The target is a DNA-binding protein from an unclassified Candidatus Bathyarchaeota archaeon.

Target sequence: MVPIANLCRRYLMEKSGRVREEVKWWVEVARKNLERAEASVERGDFEAAVFWSQQTVEFMLKALVLFKGMLPPKTHNLVELYGLVRDLVGDVAEELLSELTPYYSISRYPDIFPGVPVVHRNTALRFLKFSRELFRKACEVMGVEV

Starting minibinder: SRELVAEFLRLAEELIPRAKREGNEELVDRVVAMAVRLWYMEDGDEDEFRAALRASRRKLRRELAR

Backbone model:
Amino acid sequence: MVPIANLCRRYLMEKSGRVREEVKWWVEVARKNLERAEASVERGDFEAAVFWSQQTVEFMLKALVLFKGMLPPKTHNLVELYGLVRDLVGDVAEELLSELTPYYSISRYPDIFPGVPVVHRNTALRFLKFSRELFRKACEVMGVEV
Amino acid sequence: SRELVAEFLRLAEELIPRAKREGNEELVDRVVAMAVRLWYMEDGDEDEFRAALRASRRKLRRELAR
């Protein structure tokens, strides 16, 4: 299945620094994820809020990698993705990227309660604010409407 | 899914150079976007991936028939 990646890499290099259909799709997914994070906070579902906050940041960082004409690595590691686009977005709170990364998978263990994450309101609000700010910054960098 | 992937690549490799010769950059962008999405999906649910490949094939065949 390497051949799809080869096609992608060939043509993405030609389009560096331009907002194309592939970038638009990833931005729209990130926008929907941000909306879901906001709605989750509104209804008091703070675990869902941090999940969608992580998905917002992940998709926007991948959109920025695509904007640079690169195929984003298949990873949930936000620090790794940020490293590829640091020149575009500048300094961000890398500690928050690290803390947010594991929330790409909120595992619920009905049989085992130790290790079930409890996310408090102020934690969910902190990550939502961070994800919204990064989303807006990335849109500004790419020249895309928020 | 191997046969569907090979067919997608064949159709894309035929369509993209034609679209470039015609100056149709929007079509090139759409085909590349389609490929990136399929690449993203290839490690996920196989039934969803196959469905996406078939949908993409239909779109590329329609464009090639024009």

Every complex described here was modeled, and every binding outcome is a prediction drawn from those models.

## Mutant 1: V36I and W39Y

The predicted effect of V36I with W39Y on binding was roughly null. Both edits sat in the binder's second helix. V36 had nestled among target C8, L12, E22, L66 and L71, of which isoleucine retained only C8 and E22. Y39 kept tryptophan's backbone hydrogen bond to target K74, giving up I4 and P72 while reaching V2. A new salt bridge from binder R37 to target E22 may have offset the thinner packing. The starting design remained the incumbent.

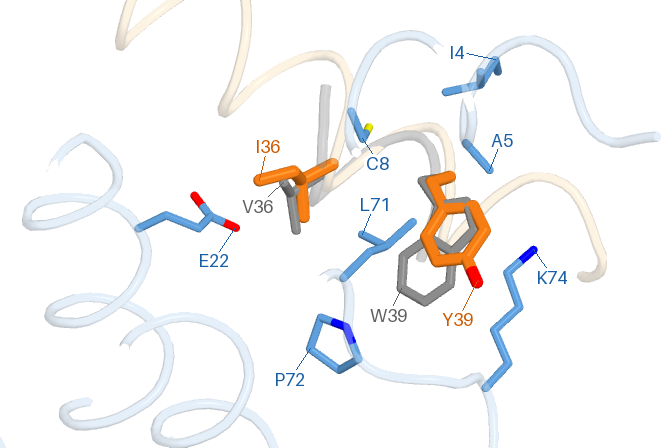
W39Y and V36I, with old side chains gray, new ones orange, and target residues including I4, C8, E22 and K74 blue. Only one of the repeated predictions is pictured each time, with dashes for its possible hydrogen bonds; the text goes by what most predictions agree on, which may be fewer bonds.

## Mutant 2: V36L and W39N

Relative to the incumbent, V36L with W39N was predicted to bind better. Leucine held on to target C8, L12, E22 and L66, suggesting that it suited this mostly nonpolar patch. The much smaller N39 let go of target L71 and P72, but stayed against I4 and A5, preserved the bond to K74 and added a hydrogen bond to the A5 backbone. Either edit could have supplied the gain, and both were carried forward.

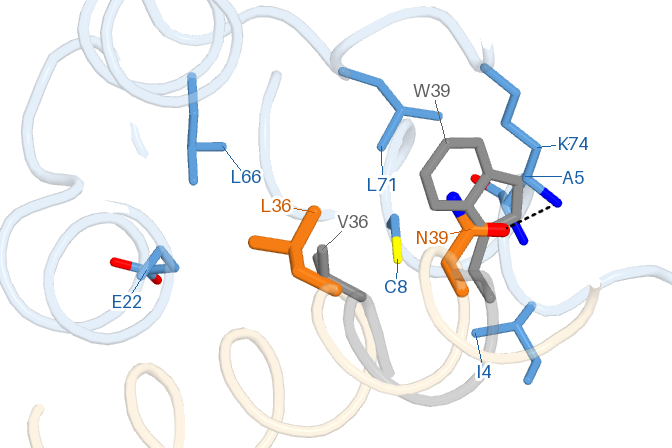
W39N and V36L beside target I4, A5, C8, E22, L66 and K74.

## Mutant 3: E13H and L36Y

The E13H/L36Y variant showed far poorer predicted binding, and no reliable binding arrangement emerged. E13, in the binder's first helix, had lain against target L7 and formed a salt bridge with R10, which histidine cannot readily replace. Tyrosine may also have been too bulky for the space L36 occupied beside target C8 and L66. Neither edit was kept.

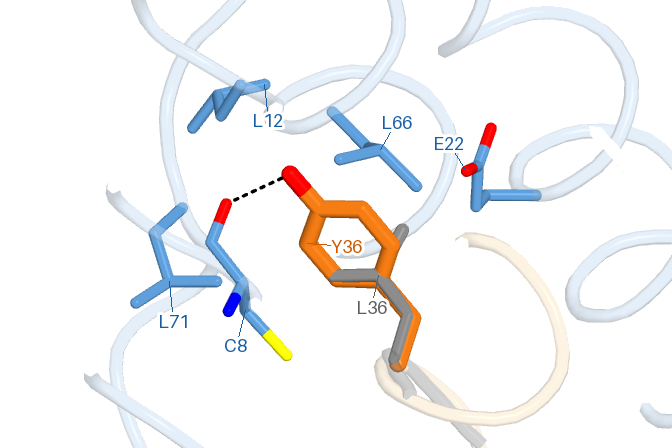
L36Y near target C8, L12, E22, L66 and L71.

## Mutant 4: E13Q and A35Q

The computed call for E13Q with A35Q was binding sharply down. The model could not place the binder with confidence. Glutamine preserved the shape of E13 but removed the charge that paired with target R10. On the second helix, A35 had only grazed target I4, L7 and C8, so its replacement probably brought a polar amide into greasy surroundings. The incumbent stayed.

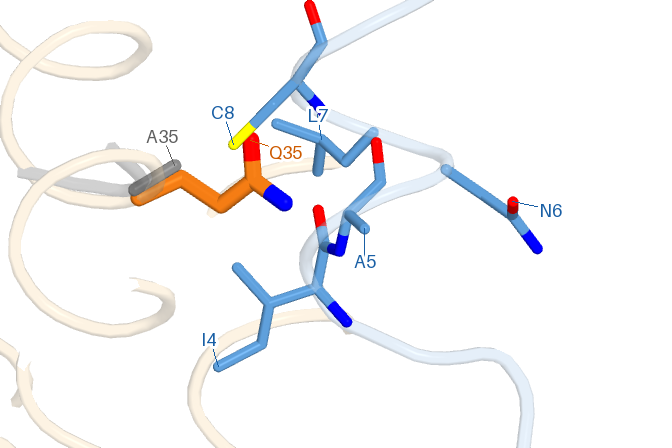
A35Q near target I4, L7 and C8, with the variant overlaid on the earlier design's pose.

## Mutant 5: E13R and E42W

E13R with E42W had a strongly unfavorable predicted effect and gave no dependable pose. Binder E13 and E42 had formed salt bridges with target R10 and K74, respectively. The edits removed both acids and put a positive charge where it could repel R10. That plausibly explained the drop, and the pair was discarded.

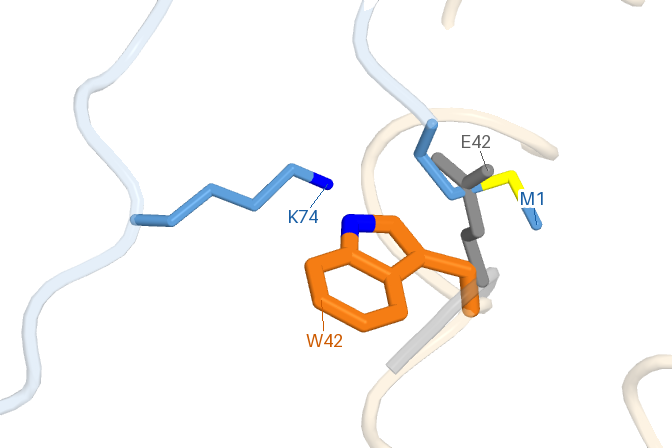
E42W near target M1 and K74.

## Mutant 6: I16L and D29E

Compared with the incumbent, I16L with D29E was expected to bind far worse. In the first helix, L16 kept isoleucine's contact with target Y11 and added L7. In the second, the longer E29 traded aspartate's salt bridge with target K15 for one with R18 and reached M13, R20 and E21, while staying near the like-charged E22.

Elsewhere, binder K20 lost its salt bridge with target E14, and binder Y40 moved from target W25 and F59 to P72. The new contacts apparently did not make up for those lost, and the incumbent stood.

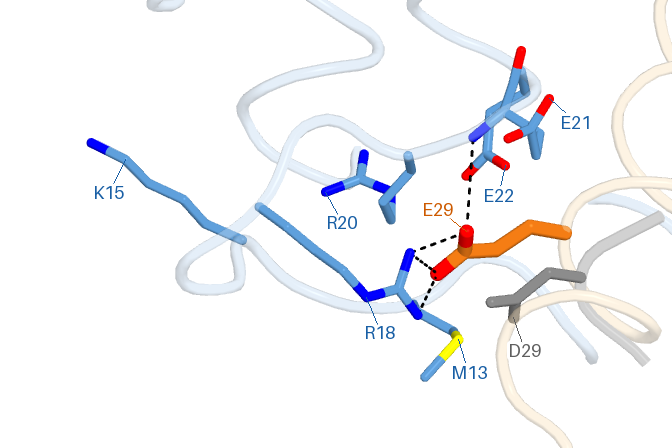
D29E among target M13, K15, R18, R20, E21 and E22.

## Mutant 7: I16T and R37V

The I16T/R37V variant showed better binding in the prediction. Both smaller side chains kept their partners: T16 rested on target Y11, and V37, in the second helix, on target W25. Binder A35 now met target Y11 and binder N39 met C8. Trimming may have let the helices settle closer, though the two edits could not be judged separately. This became the incumbent.

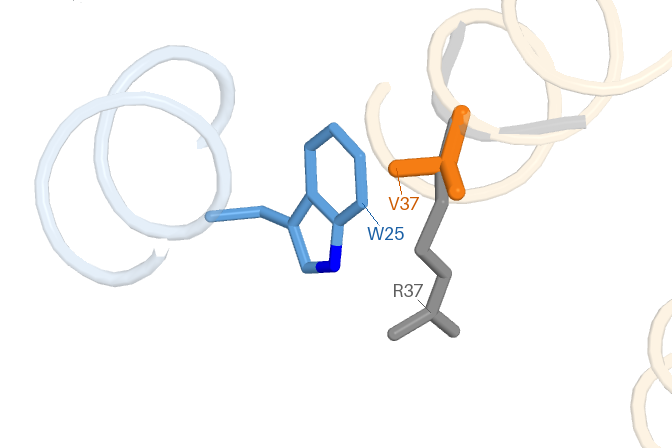
R37V beside target W25.

## Mutant 8: L9S and T16I

For L9S with T16I, the modeled call was binding down by a wide margin. L9, in the first helix, had covered target V2 and L7, whereas serine offered only a hydrogen bond to the V2 backbone. The restored I16 made no lasting contact, and binder N39 lost both target C8 and its bond to A5. Since isoleucine had reached target Y11 in earlier designs, losing leucine's nonpolar packing may have unsettled the whole fit. Both edits were dropped.

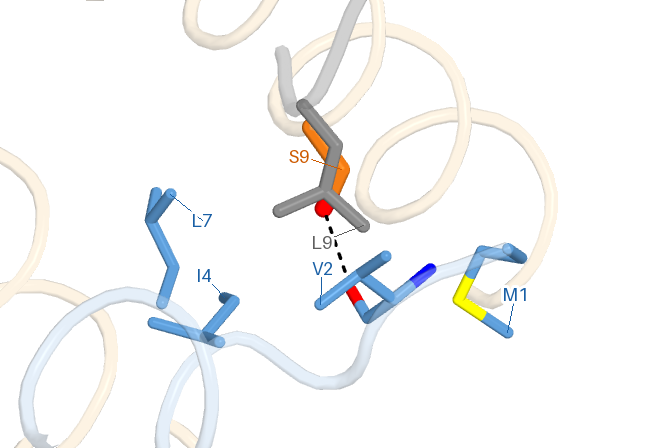
L9S near target M1, V2, I4 and L7.

## Mutant 9: A33R and F49Y

The predicted effect of A33R with F49Y was unfavorable. A33, in the second helix, had sat against target E22. Arginine might seem a natural partner there, but it merely brushed E21 and E22 without forming a salt bridge. In the third helix, adding a hydroxyl to F49 left it only skimming target I4, which binder N39 also lost. Looser packing was the likely cost, and the incumbent was retained.

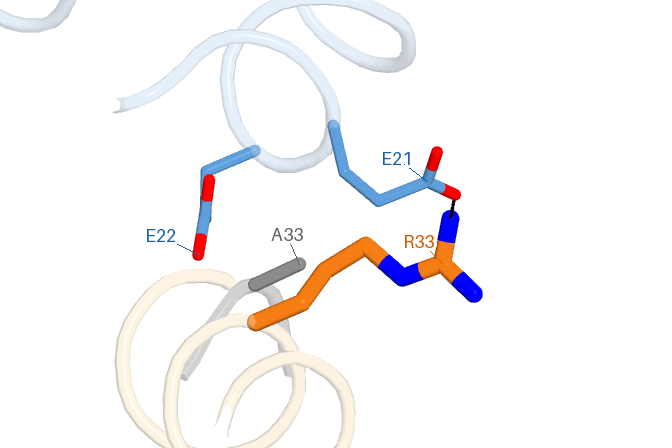
A33R beside target E21 and E22.

## Mutant 10: V32K and N39S

Against the incumbent, V32K with N39S was predicted to bind far worse, with no trustworthy pose. V32, in the second helix, had leaned on target Y11 and E22, and lysine may have put a charge into too enclosed a spot. Serine was perhaps too short to reproduce the hydrogen bond from N39 to the target's A5 backbone. Neither edit went forward.

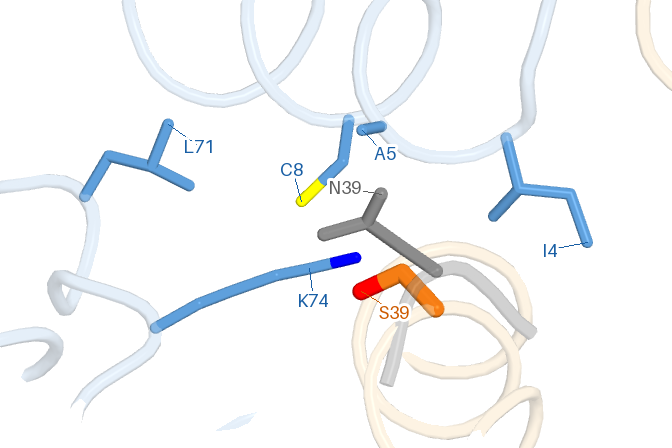
N39S near target I4, A5, C8, L71 and K74.

## Mutant 11: A12Y and D43N

The A12Y/D43N variant showed much poorer computed binding, and its placement was uncertain. A12, in the first helix, had made only glancing contact with target L7 and Y11, but that did not guarantee room for a ring. D43N removed the charge behind a salt bridge with target K74. Crowding, lost attraction or both could have been responsible, and the incumbent held.

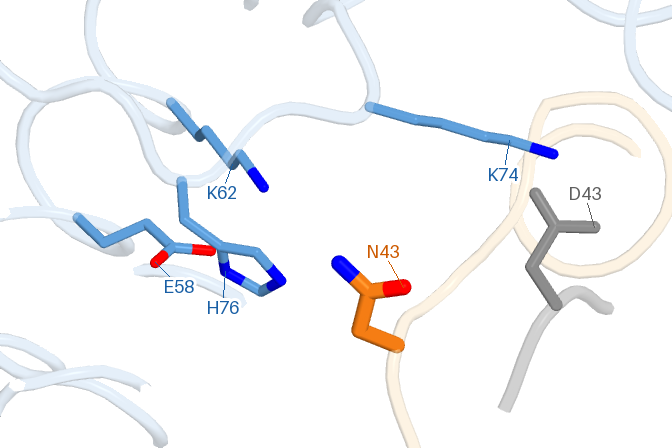
D43N near target E58, K62, K74 and H76, with the variant overlaid on the earlier design's pose.

## Mutant 12: T16I and N39F

The prediction for T16I with N39F was binding steeply down. No convincing complex was found. Isoleucine replaced the threonine resting on target Y11, and phenylalanine had no side-chain group able to hydrogen-bond to the target's A5 backbone. Size alone seemed a weak explanation, since the starting design had accommodated W39. The pair was set aside.

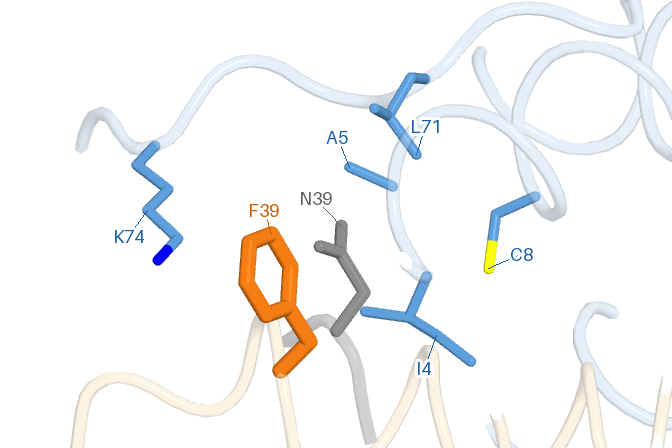
N39F near target I4, A5, C8, L71 and K74.

## Mutant 13: V32K and V37L

V32K with V37L had a very unfavorable modeled effect, leaving the pose unresolved. Leucine enlarged the side chain facing target W25, although the longer arginine had once fitted there. V32K had now appeared in two severe losses, casting suspicion on lysine beside target Y11, but it was never tested alone. The incumbent was unchanged.

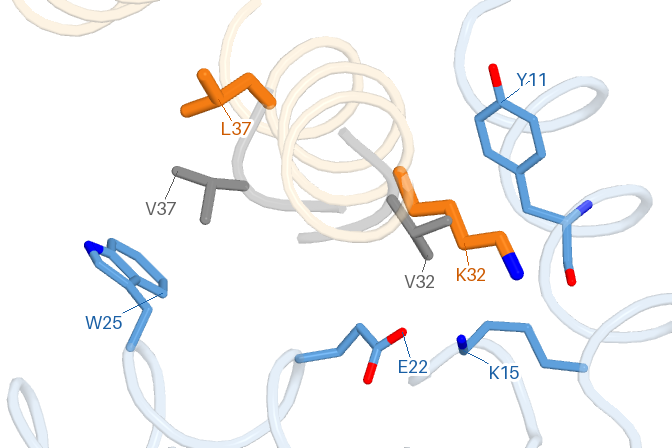
V32K and V37L near target Y11, K15, E22 and W25, with the variant overlaid on the earlier design's pose.

## Mutant 14: L36I and N39Y

Relative to the incumbent, L36I with N39Y was expected to bind far worse, and it could not be positioned reliably. The edits altered leucine's fit against target C8, L12, E22 and L66 and removed the amide bonded to A5. I36 and Y39 had been roughly neutral in mutant 1, but here they displaced a more favorable pair in a binder that also carried T16 and V37. They were not adopted.

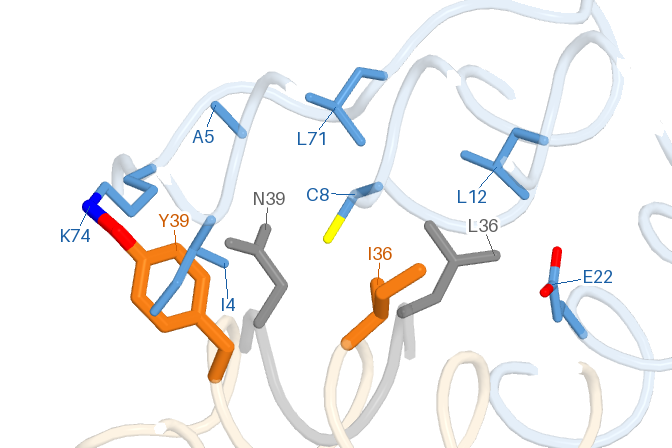
N39Y and L36I near target I4, A5, C8, L12, E22 and K74.

## Mutant 15: R2M and A6R

The R2M/A6R variant showed far weaker predicted binding and no settled pose. Both positions lay early in the binder's first helix, where R2 had touched only target M1 and A6 had no consistent partner. Those contacts did not explain so large a loss. The incumbent stayed.

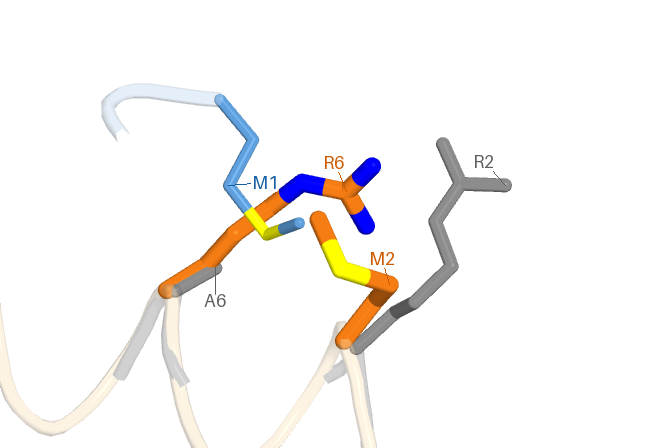
R2M and A6R near target M1, with the variant overlaid on the earlier design's pose.

## Mutant 16: V32L and A35L

The computed call for V32L with A35L was binding up. L32 kept target Y11 and E22 and added L12, while L35 kept Y11 and extended to L7. Binder L9 gave up target L7, but binder E13 gained it, and binder R30 met target E21. The leucines, about one turn apart, probably filled out the nonpolar surface around target Y11. Both were kept.

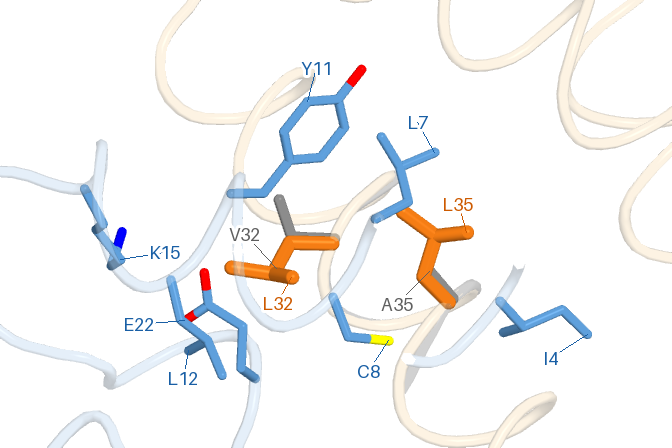
V32L and A35L among target L7, C8, Y11, L12 and E22.

## The resulting design

Mutant 16 was the best overall, with a confidently modeled interface and far better predicted binding than the start. It carried I16T, V32L, A35L, V36L, R37V and W39N.

Final sequence: SRELVAEFLRLAEELTPRAKREGNEELVDRVLAMLLVLNYMEDGDEDEFRAALRASRRKLRRELAR

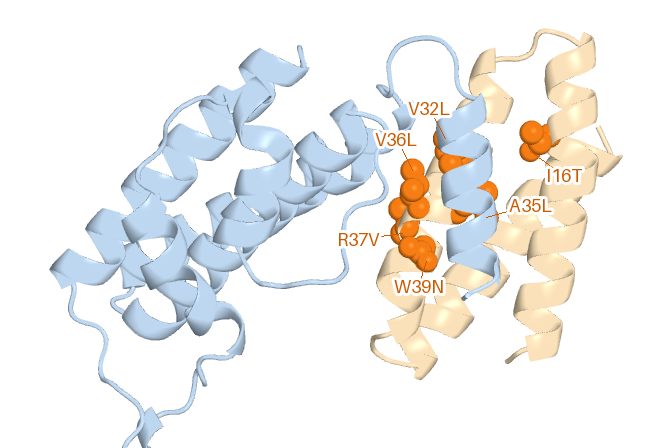
The final complex, with the target pale blue, the binder pale orange and side chains that differ from the start as orange spheres.

Because the edits came in pairs, preferences at single positions remain inferences. The predictions favored a nonpolar core on the binder's second helix, with leucines at 32, 35 and 36 covering target L7, C8, Y11, L12 and L66, and V37 and Y40 meeting target W25. Binder V5, L9 and F49 enclosed target I4. Compact polar side chains suited two sites: T16 against target Y11, and N39 bonded to the A5 backbone.

Around that core, the models favored keeping complementary charges, with binder E13, K20, D29 and D43 facing target R10, E14, K15 and K74, respectively. They disfavored designs that removed or lengthened those acids, put lysine at binder position 32 or a polar side chain at 9 or 35, enlarged A12 or A33, or placed an aromatic ring at 36 or, once asparagine was established, at 39.